# A nanobody against a Chloroflexota GyrI-like protein

The starting design was a 121-residue nanobody, modelled with all three CDRs against a GyrI-like domain-containing protein from a Chloroflexota bacterium.

Target: MTNDGLVRLDPIDVMYVRDVGSPGAEAFAELEAAVGLRGRRFYGVFDPRSARYRACVRRHQDDDPAGLGLRGATIAGGLYATERLRGDYDELIARIAPTFEAMVARHGGDPARPSIEFYRRHDEIVLYLPVSES

Starting design: QVQLVESGGGVVQPGRSLRLSCAASGFGSSNDVIGWYRQAPGKQRELVASILVLYDLINYADSVKGRFTISRDNSKNTMYLQMNSLKPEDTAVYYCAKREVGYRAGSNTYWGQGTQVTVSS

Computed backbone of the complex, before any changes:
């Protein structure tokens, strides 16, 4: 990606299992068991103020979170810095933290809103860092 | 390999101060949560103070606010806990910890071996 790395997102309605103190594959596995993989978009959502993580799946119009044993929430829209990571999955996971660090150094970041990891494909993660609008 | 080594524990009288140090192989990684936890006999380990490295966001347990101060020196890969106005209920083994936030694949938490702090007359 060769642009300035900023995008404006619409709010994203999501479902999640629970807030966790540290992220874990188990919460994503529970989501996948509840909704299946086909046609689904999965997000990691980290709130820096509480240090809480949510494993999230995008809510479709027909979803009933309570009936699935899930909780509803909305990821705030607004201005985000973005970076796309492609490659081998284990290498991508290791790149998440350094990439967010570089994004904060470049754009500042807005700790009042959560950071977002979009697990687009097995070999592709898109990172979104909230940034303040001037 | 991440290794964490605490030091600075001891026996002190109520009202006195101690400073704990934690030497580590790296506290500079973003998205890490680094901090101090404590465990009193018969109780579960509890958070005392933490820093979210990405934003330098600091959190304290209510029981230590105003008395304890967490800090770090990245040039020395060291985290500190200044403990003032110590009370008998602060008696515990204190652990430094580093949580690498590895979101979907899970996370690794690294713990030191602990240093004893005893506050008694």

Numbering is sequential along each chain, not by an antibody scheme. In CDR1, S30 met target A97 and E101. In CDR2, L52, L54, Y55 and L57 covered a largely nonpolar patch including target F46, P48, F100 and V104. In CDR3, Y103 and A105 lay against target I96 and I93, R104 reached target A25, F28, E32 and Y119, and S107 hydrogen-bonded to target S22.

Structures and outcomes were all computed, with no assay behind them. Each mutant was compared with its parent, the best design so far. All replacements were in the binder.

## 1. Y55->K/Y103->N

With Y55->K/Y103->N, predicted binding deteriorated relative to the parent. Binder Y55 had covered target P48, V104, G109 and P111, and binder Y103 had met target I96. The mutant could not be placed reliably, and the effects of losing the two rings could not be separated.

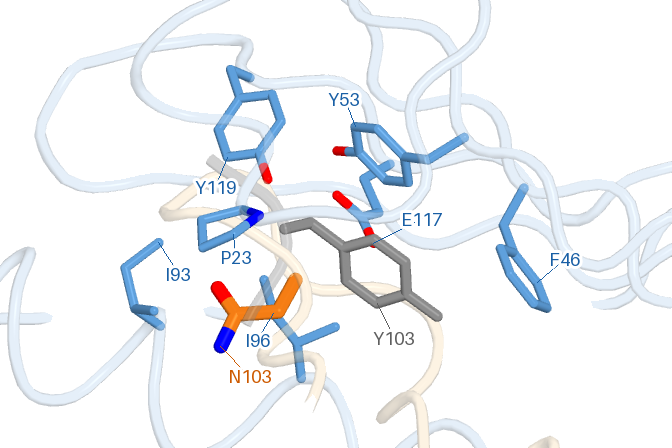
Y103->N, with the old side chain gray, the new one orange and target residues, including I93 and I96, blue. Here and below, any dashes link polar atoms that lie close in one sampled model; only those that persist from model to model count as bonds in the text.

## 2. R104->F/A105->I

R104->F/A105->I likely disfavored complex formation in the prediction. Phenylalanine could not reproduce the arginine's salt bridge to target E32, and isoleucine added bulk where alanine had met target I93. Either might have mattered, but no dependable pose emerged.

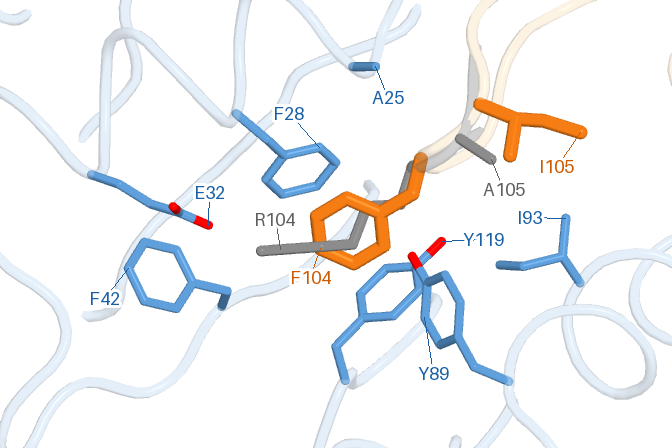
R104->F/A105->I beside target F28, E32, I93 and Y119.

## 3. G102->L/Y103->N

G102->L/Y103->N kept predicted affinity about the same, and the parent stayed. The glycine had no steady contact, and leucine only grazed target Y53, A97 and E117, apparently adding little packing. Binder residue 103 shifted from target I96 to I93.

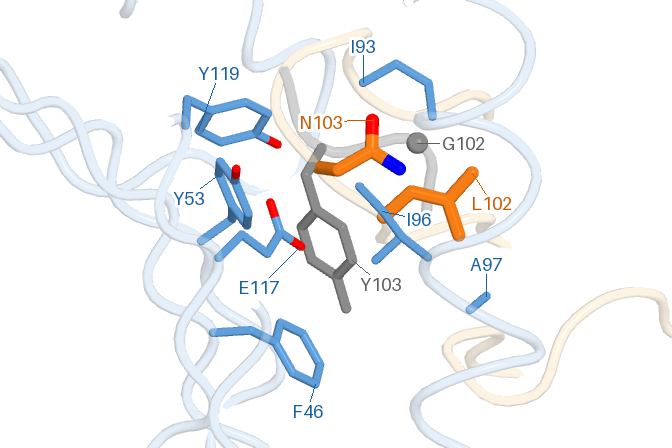
G102->L/Y103->N among target Y53, I93, I96, A97 and E117.

## 4. Y103->N

When the binder took on Y103->N alone, predicted binding improved, and this became the parent. Asparagine still lay against target I96, while binder N59 in CDR2 gained a hydrogen bond to the target R49 backbone. The smaller side chain may have let the nanobody settle differently. The result also implicated Y55->K in the first mutant's loss.

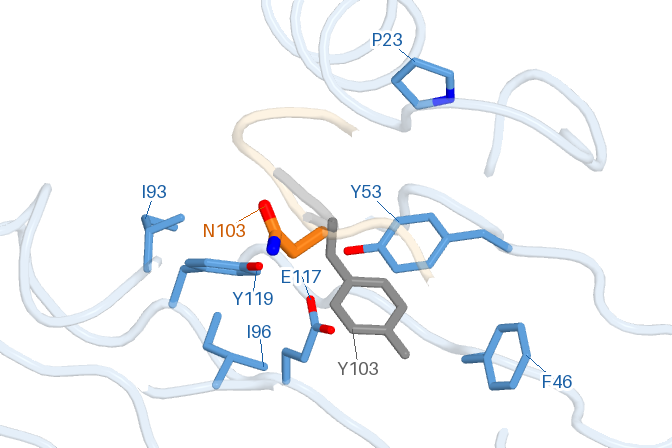
Y103->N near target F46, Y53, I93 and I96.

## 5. R104->F

The R104->F mutant showed greatly reduced binding in the prediction. Arginine had packed against target F28 and Y119, bonded to Y119 through its backbone and paired with target E32. The mutant's placement was uncertain, but the loss suggested that this site suited a hydrocarbon stem with a positive tip better than an uncharged ring.

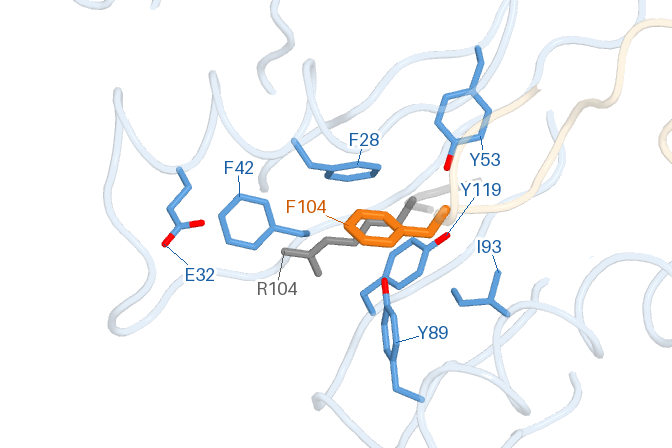
R104->F beside target F28, E32 and Y119.

## 6. N59->D

With N59->D, computed binding persisted essentially unchanged, so the parent was retained. Aspartate, lacking asparagine's donor group, lost the hydrogen bond to the target R49 backbone, and binder N103 no longer packed against target I96. Neither contact appeared essential.

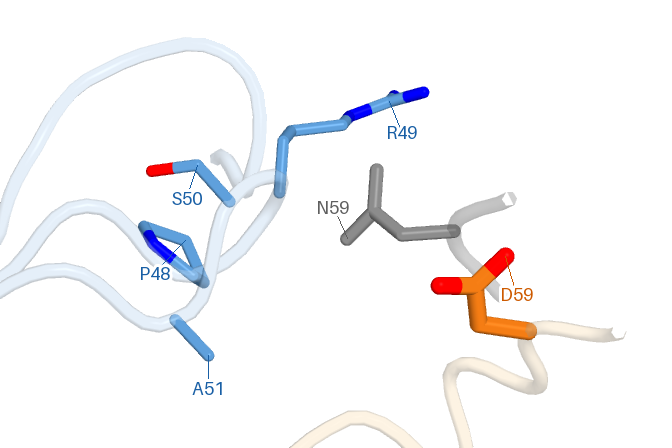
N59->D next to target P48, R49, S50 and A51.

## 7. D32->Y/R104->W

D32->Y/R104->W was predicted to disfavor complex formation. Binder position 32 made no steady contact before or after. Tryptophan kept the packing against target F28 and Y119 and the backbone bond to Y119, and also reached target F42, but lost the salt bridge to target E32. The missing charge was a plausible cause, although D32->Y was not tested separately.

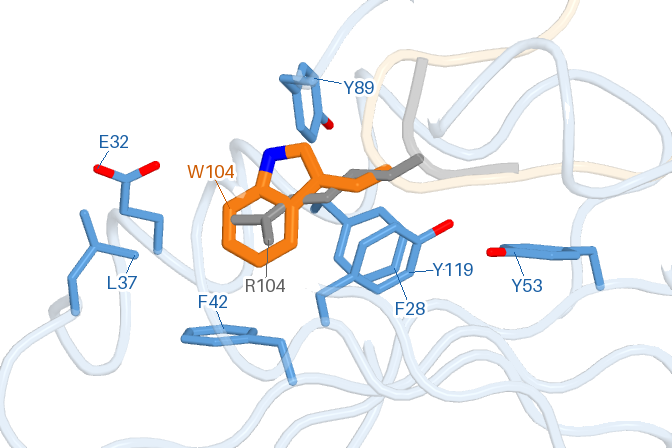
R104->W among target F28, E32, F42 and Y119.

## 8. Y55->T/S107->V

Y55->T/S107->V sharply lowered predicted affinity. Binder Y55 had spanned target P48, V104, G109 and P111, whereas binder S107 had only brushed target S22 and P23. Threonine was probably too short to replace the ring, but with paired replacements and no trustworthy pose, this remained an inference.

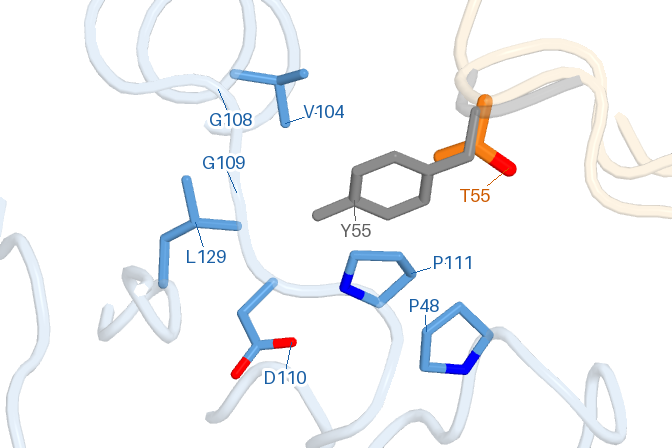
Y55->T, overlaid on the parent's pose, with target P48, V104, G109 and P111.

## 9. L52->F

Giving the binder L52->F brought an improvement in modelled binding, and it was carried forward. Both side chains contacted target F46 and P48. The gain may have reflected a better fit to the same partners, since flat aromatic faces pack well against phenylalanine and proline rings.

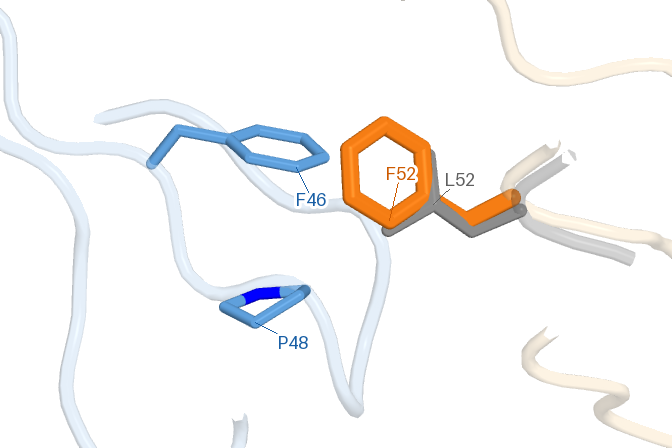
L52->F against target F46 and P48.

## 10. G102->D/R104->L

The G102->D/R104->L mutant showed much weaker predicted binding. Leucine could not pair with target E32 as arginine had, and aspartate put a negative charge where glycine had skimmed target P23, Y53 and E117. Both lost attraction and repulsion from target E117 were plausible, though the mutant's geometry was unresolved.

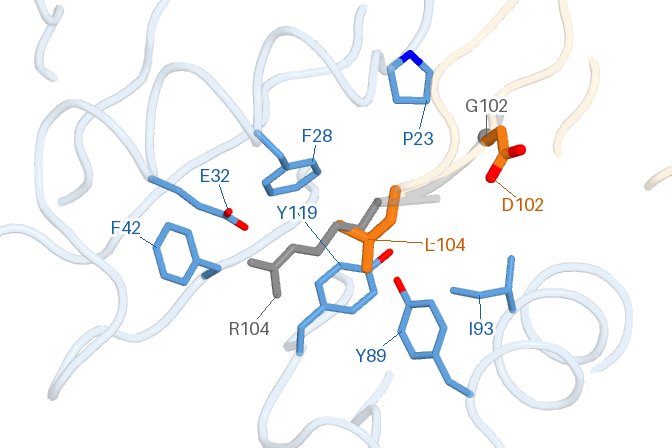
G102->D/R104->L with target P23, F28, E32 and Y119.

## 11. R104->K/S107->G

With R104->K/S107->G, predicted binding improved, and both replacements entered the parent. Lysine preserved arginine's contacts with target F28, E32 and Y119, salt bridge included. Glycine kept the backbone-to-backbone bond with target P23 but shed serine's other contacts there. These contacts suggested why the pair was tolerated, without explaining the gain.

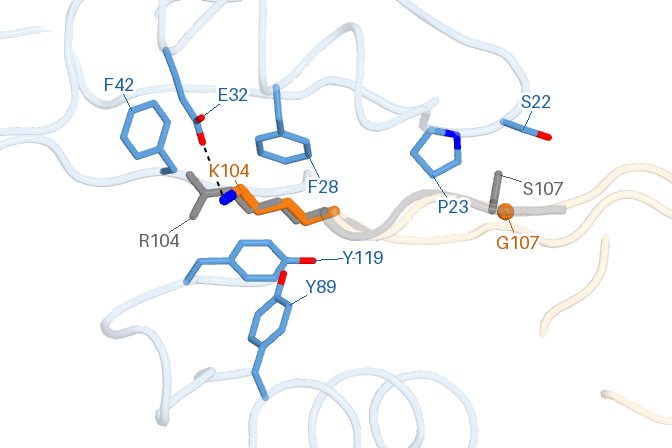
R104->K/S107->G beside target P23, F28, E32 and Y119.

## 12. N103->Y

The reversion N103->Y left modelled complex formation largely unaffected and was not adopted. Asparagine had met target I93 and I96; tyrosine spread across target F46, Y53, I96, A97, F100 and E117. Among other shifts, binder K104 exchanged its bonds to target E32 and Y119 for contacts with target Y89 and I93. Gains and losses may have cancelled in this background.

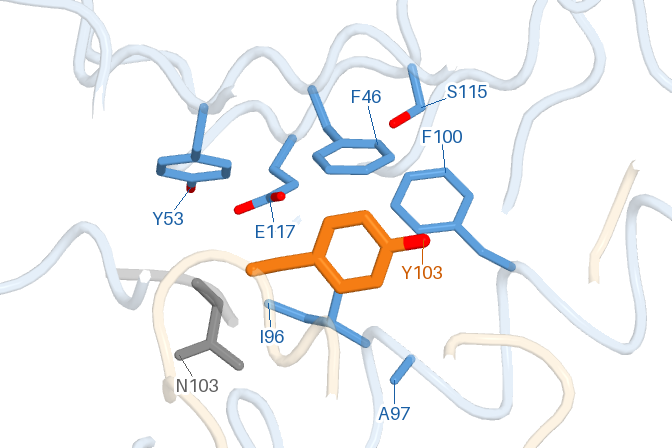
N103->Y among target F46, Y53, I96, F100 and E117.

## 13. R99->E/K104->F

R99->E/K104->F lowered expected affinity by a wide margin. Binder R99 had hydrogen-bonded to the backbones of target G21 and A51, and binder K104 had paired with target E32. Neither new side chain could donate such bonds, a possible explanation, although no reliable complex was obtained.

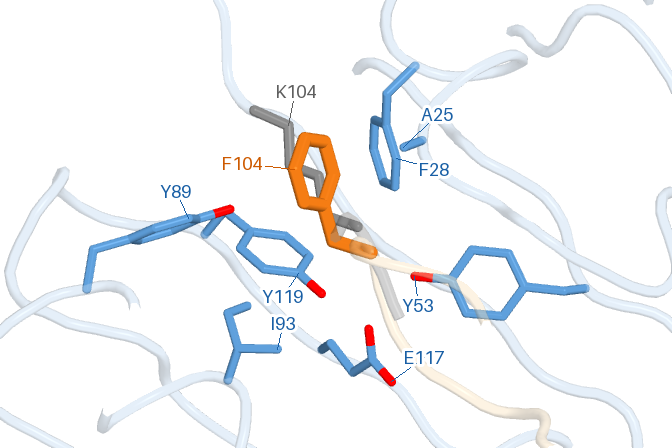
K104->F near target A25, F28, I93 and Y119.

## 14. F52->Y/A105->G

When the binder took on F52->Y/A105->G, the result was better predicted binding, and both were kept. Tyrosine maintained the packing against target F46 and P48. Alanine had rested on target I93, whereas glycine only brushed target A25 and I93, and binder S30 lost a hydrogen bond to target E101. The contacts did not account for the gain, and neither replacement was isolated.

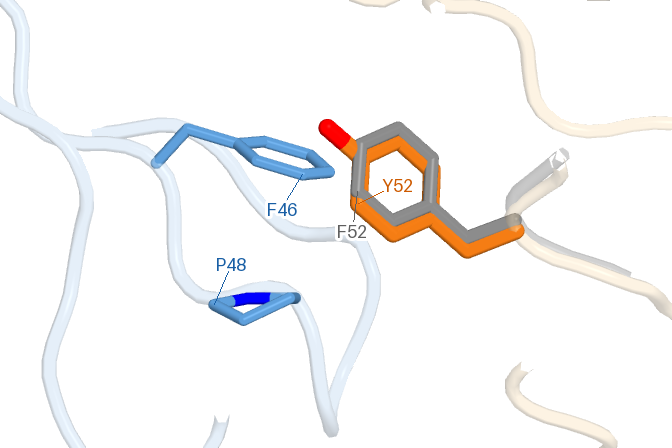
F52->Y against target F46 and P48.

## 15. G102->S

The G102->S mutant showed reduced computed binding. Glycine had lightly touched target S22, Y53 and E117, while serine packed against target P23. Binder S30 regained its bond to target E101, but binder E100 lost its backbone bond to target S22. Adding a side chain may have shifted CDR3, although leucine had been tolerated in an earlier combination.

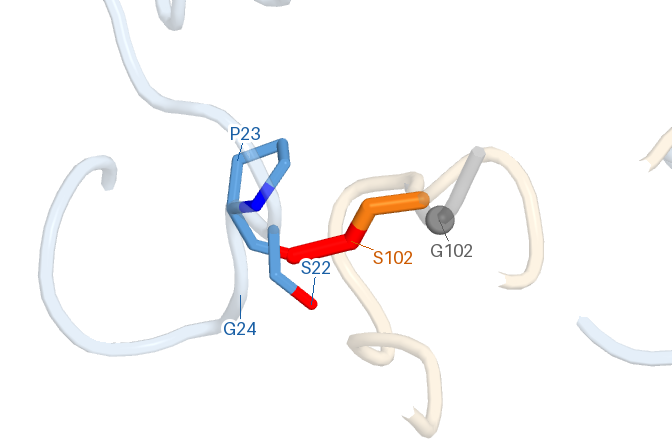
G102->S beside target S22, P23 and G24.

## 16. K104->F/G106->W

With K104->F/G106->W, predicted binding deteriorated severely. Phenylalanine contacted target A25, F28, I93 and Y119 but lacked lysine's bonds to target E32 and Y119. Tryptophan leaned on target A25, which glycine had only grazed. Binder E100 and N103 also lost their respective contacts with target S22 and I93, suggesting a disturbed loop as well as a lost charge pair.

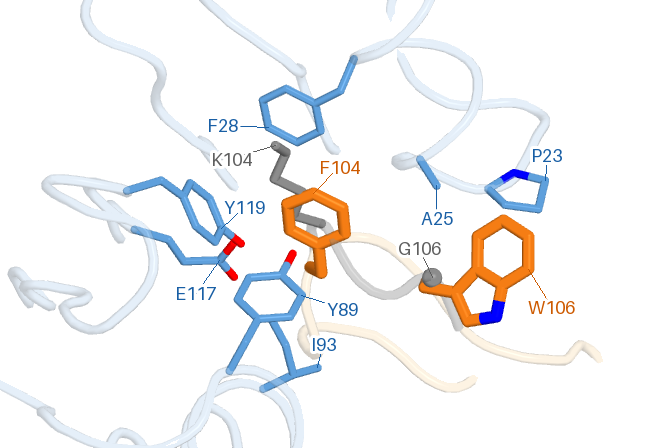
K104->F/G106->W with target A25, F28, I93 and Y119.

## The overall best design

Mutant 14 was best, with far stronger predicted binding than the start. It carried L52->Y/Y103->N/R104->K/A105->G/S107->G.

Final sequence: QVQLVESGGGVVQPGRSLRLSCAASGFGSSNDVIGWYRQAPGKQRELVASIYVLYDLINYADSVKGRFTISRDNSKNTMYLQMNSLKPEDTAVYYCAKREVGNKGGGNTYWGQGTQVTVSS

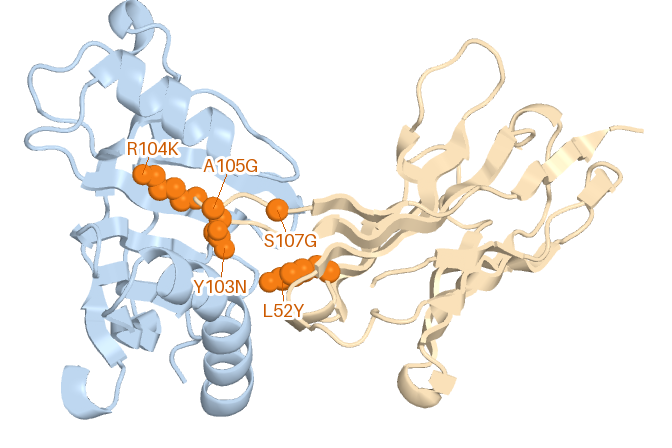
The final complex, with the target pale blue, the binder pale orange and side chains differing from the start as orange spheres.

## What this target wants

The predictions most consistently favored a long, positive side chain at binder position 104, lying against target F28 and Y119 and reaching E32. In CDR2, they favored an aromatic ring at 52, against target F46 and P48, and apparently tyrosine at 55, across target P48, V104, G109 and P111.

Elsewhere in CDR3, the favored design held R99 against the target backbone and had glycines at 102 and 105–107, though only G102 was tested alone. Asparagine at 103 beat tyrosine in one background and tied in another.

The predictions argued against aromatic or aliphatic replacements at binder 104, against serine at 102 and, from paired replacements only, against giving up binder Y55 or R99.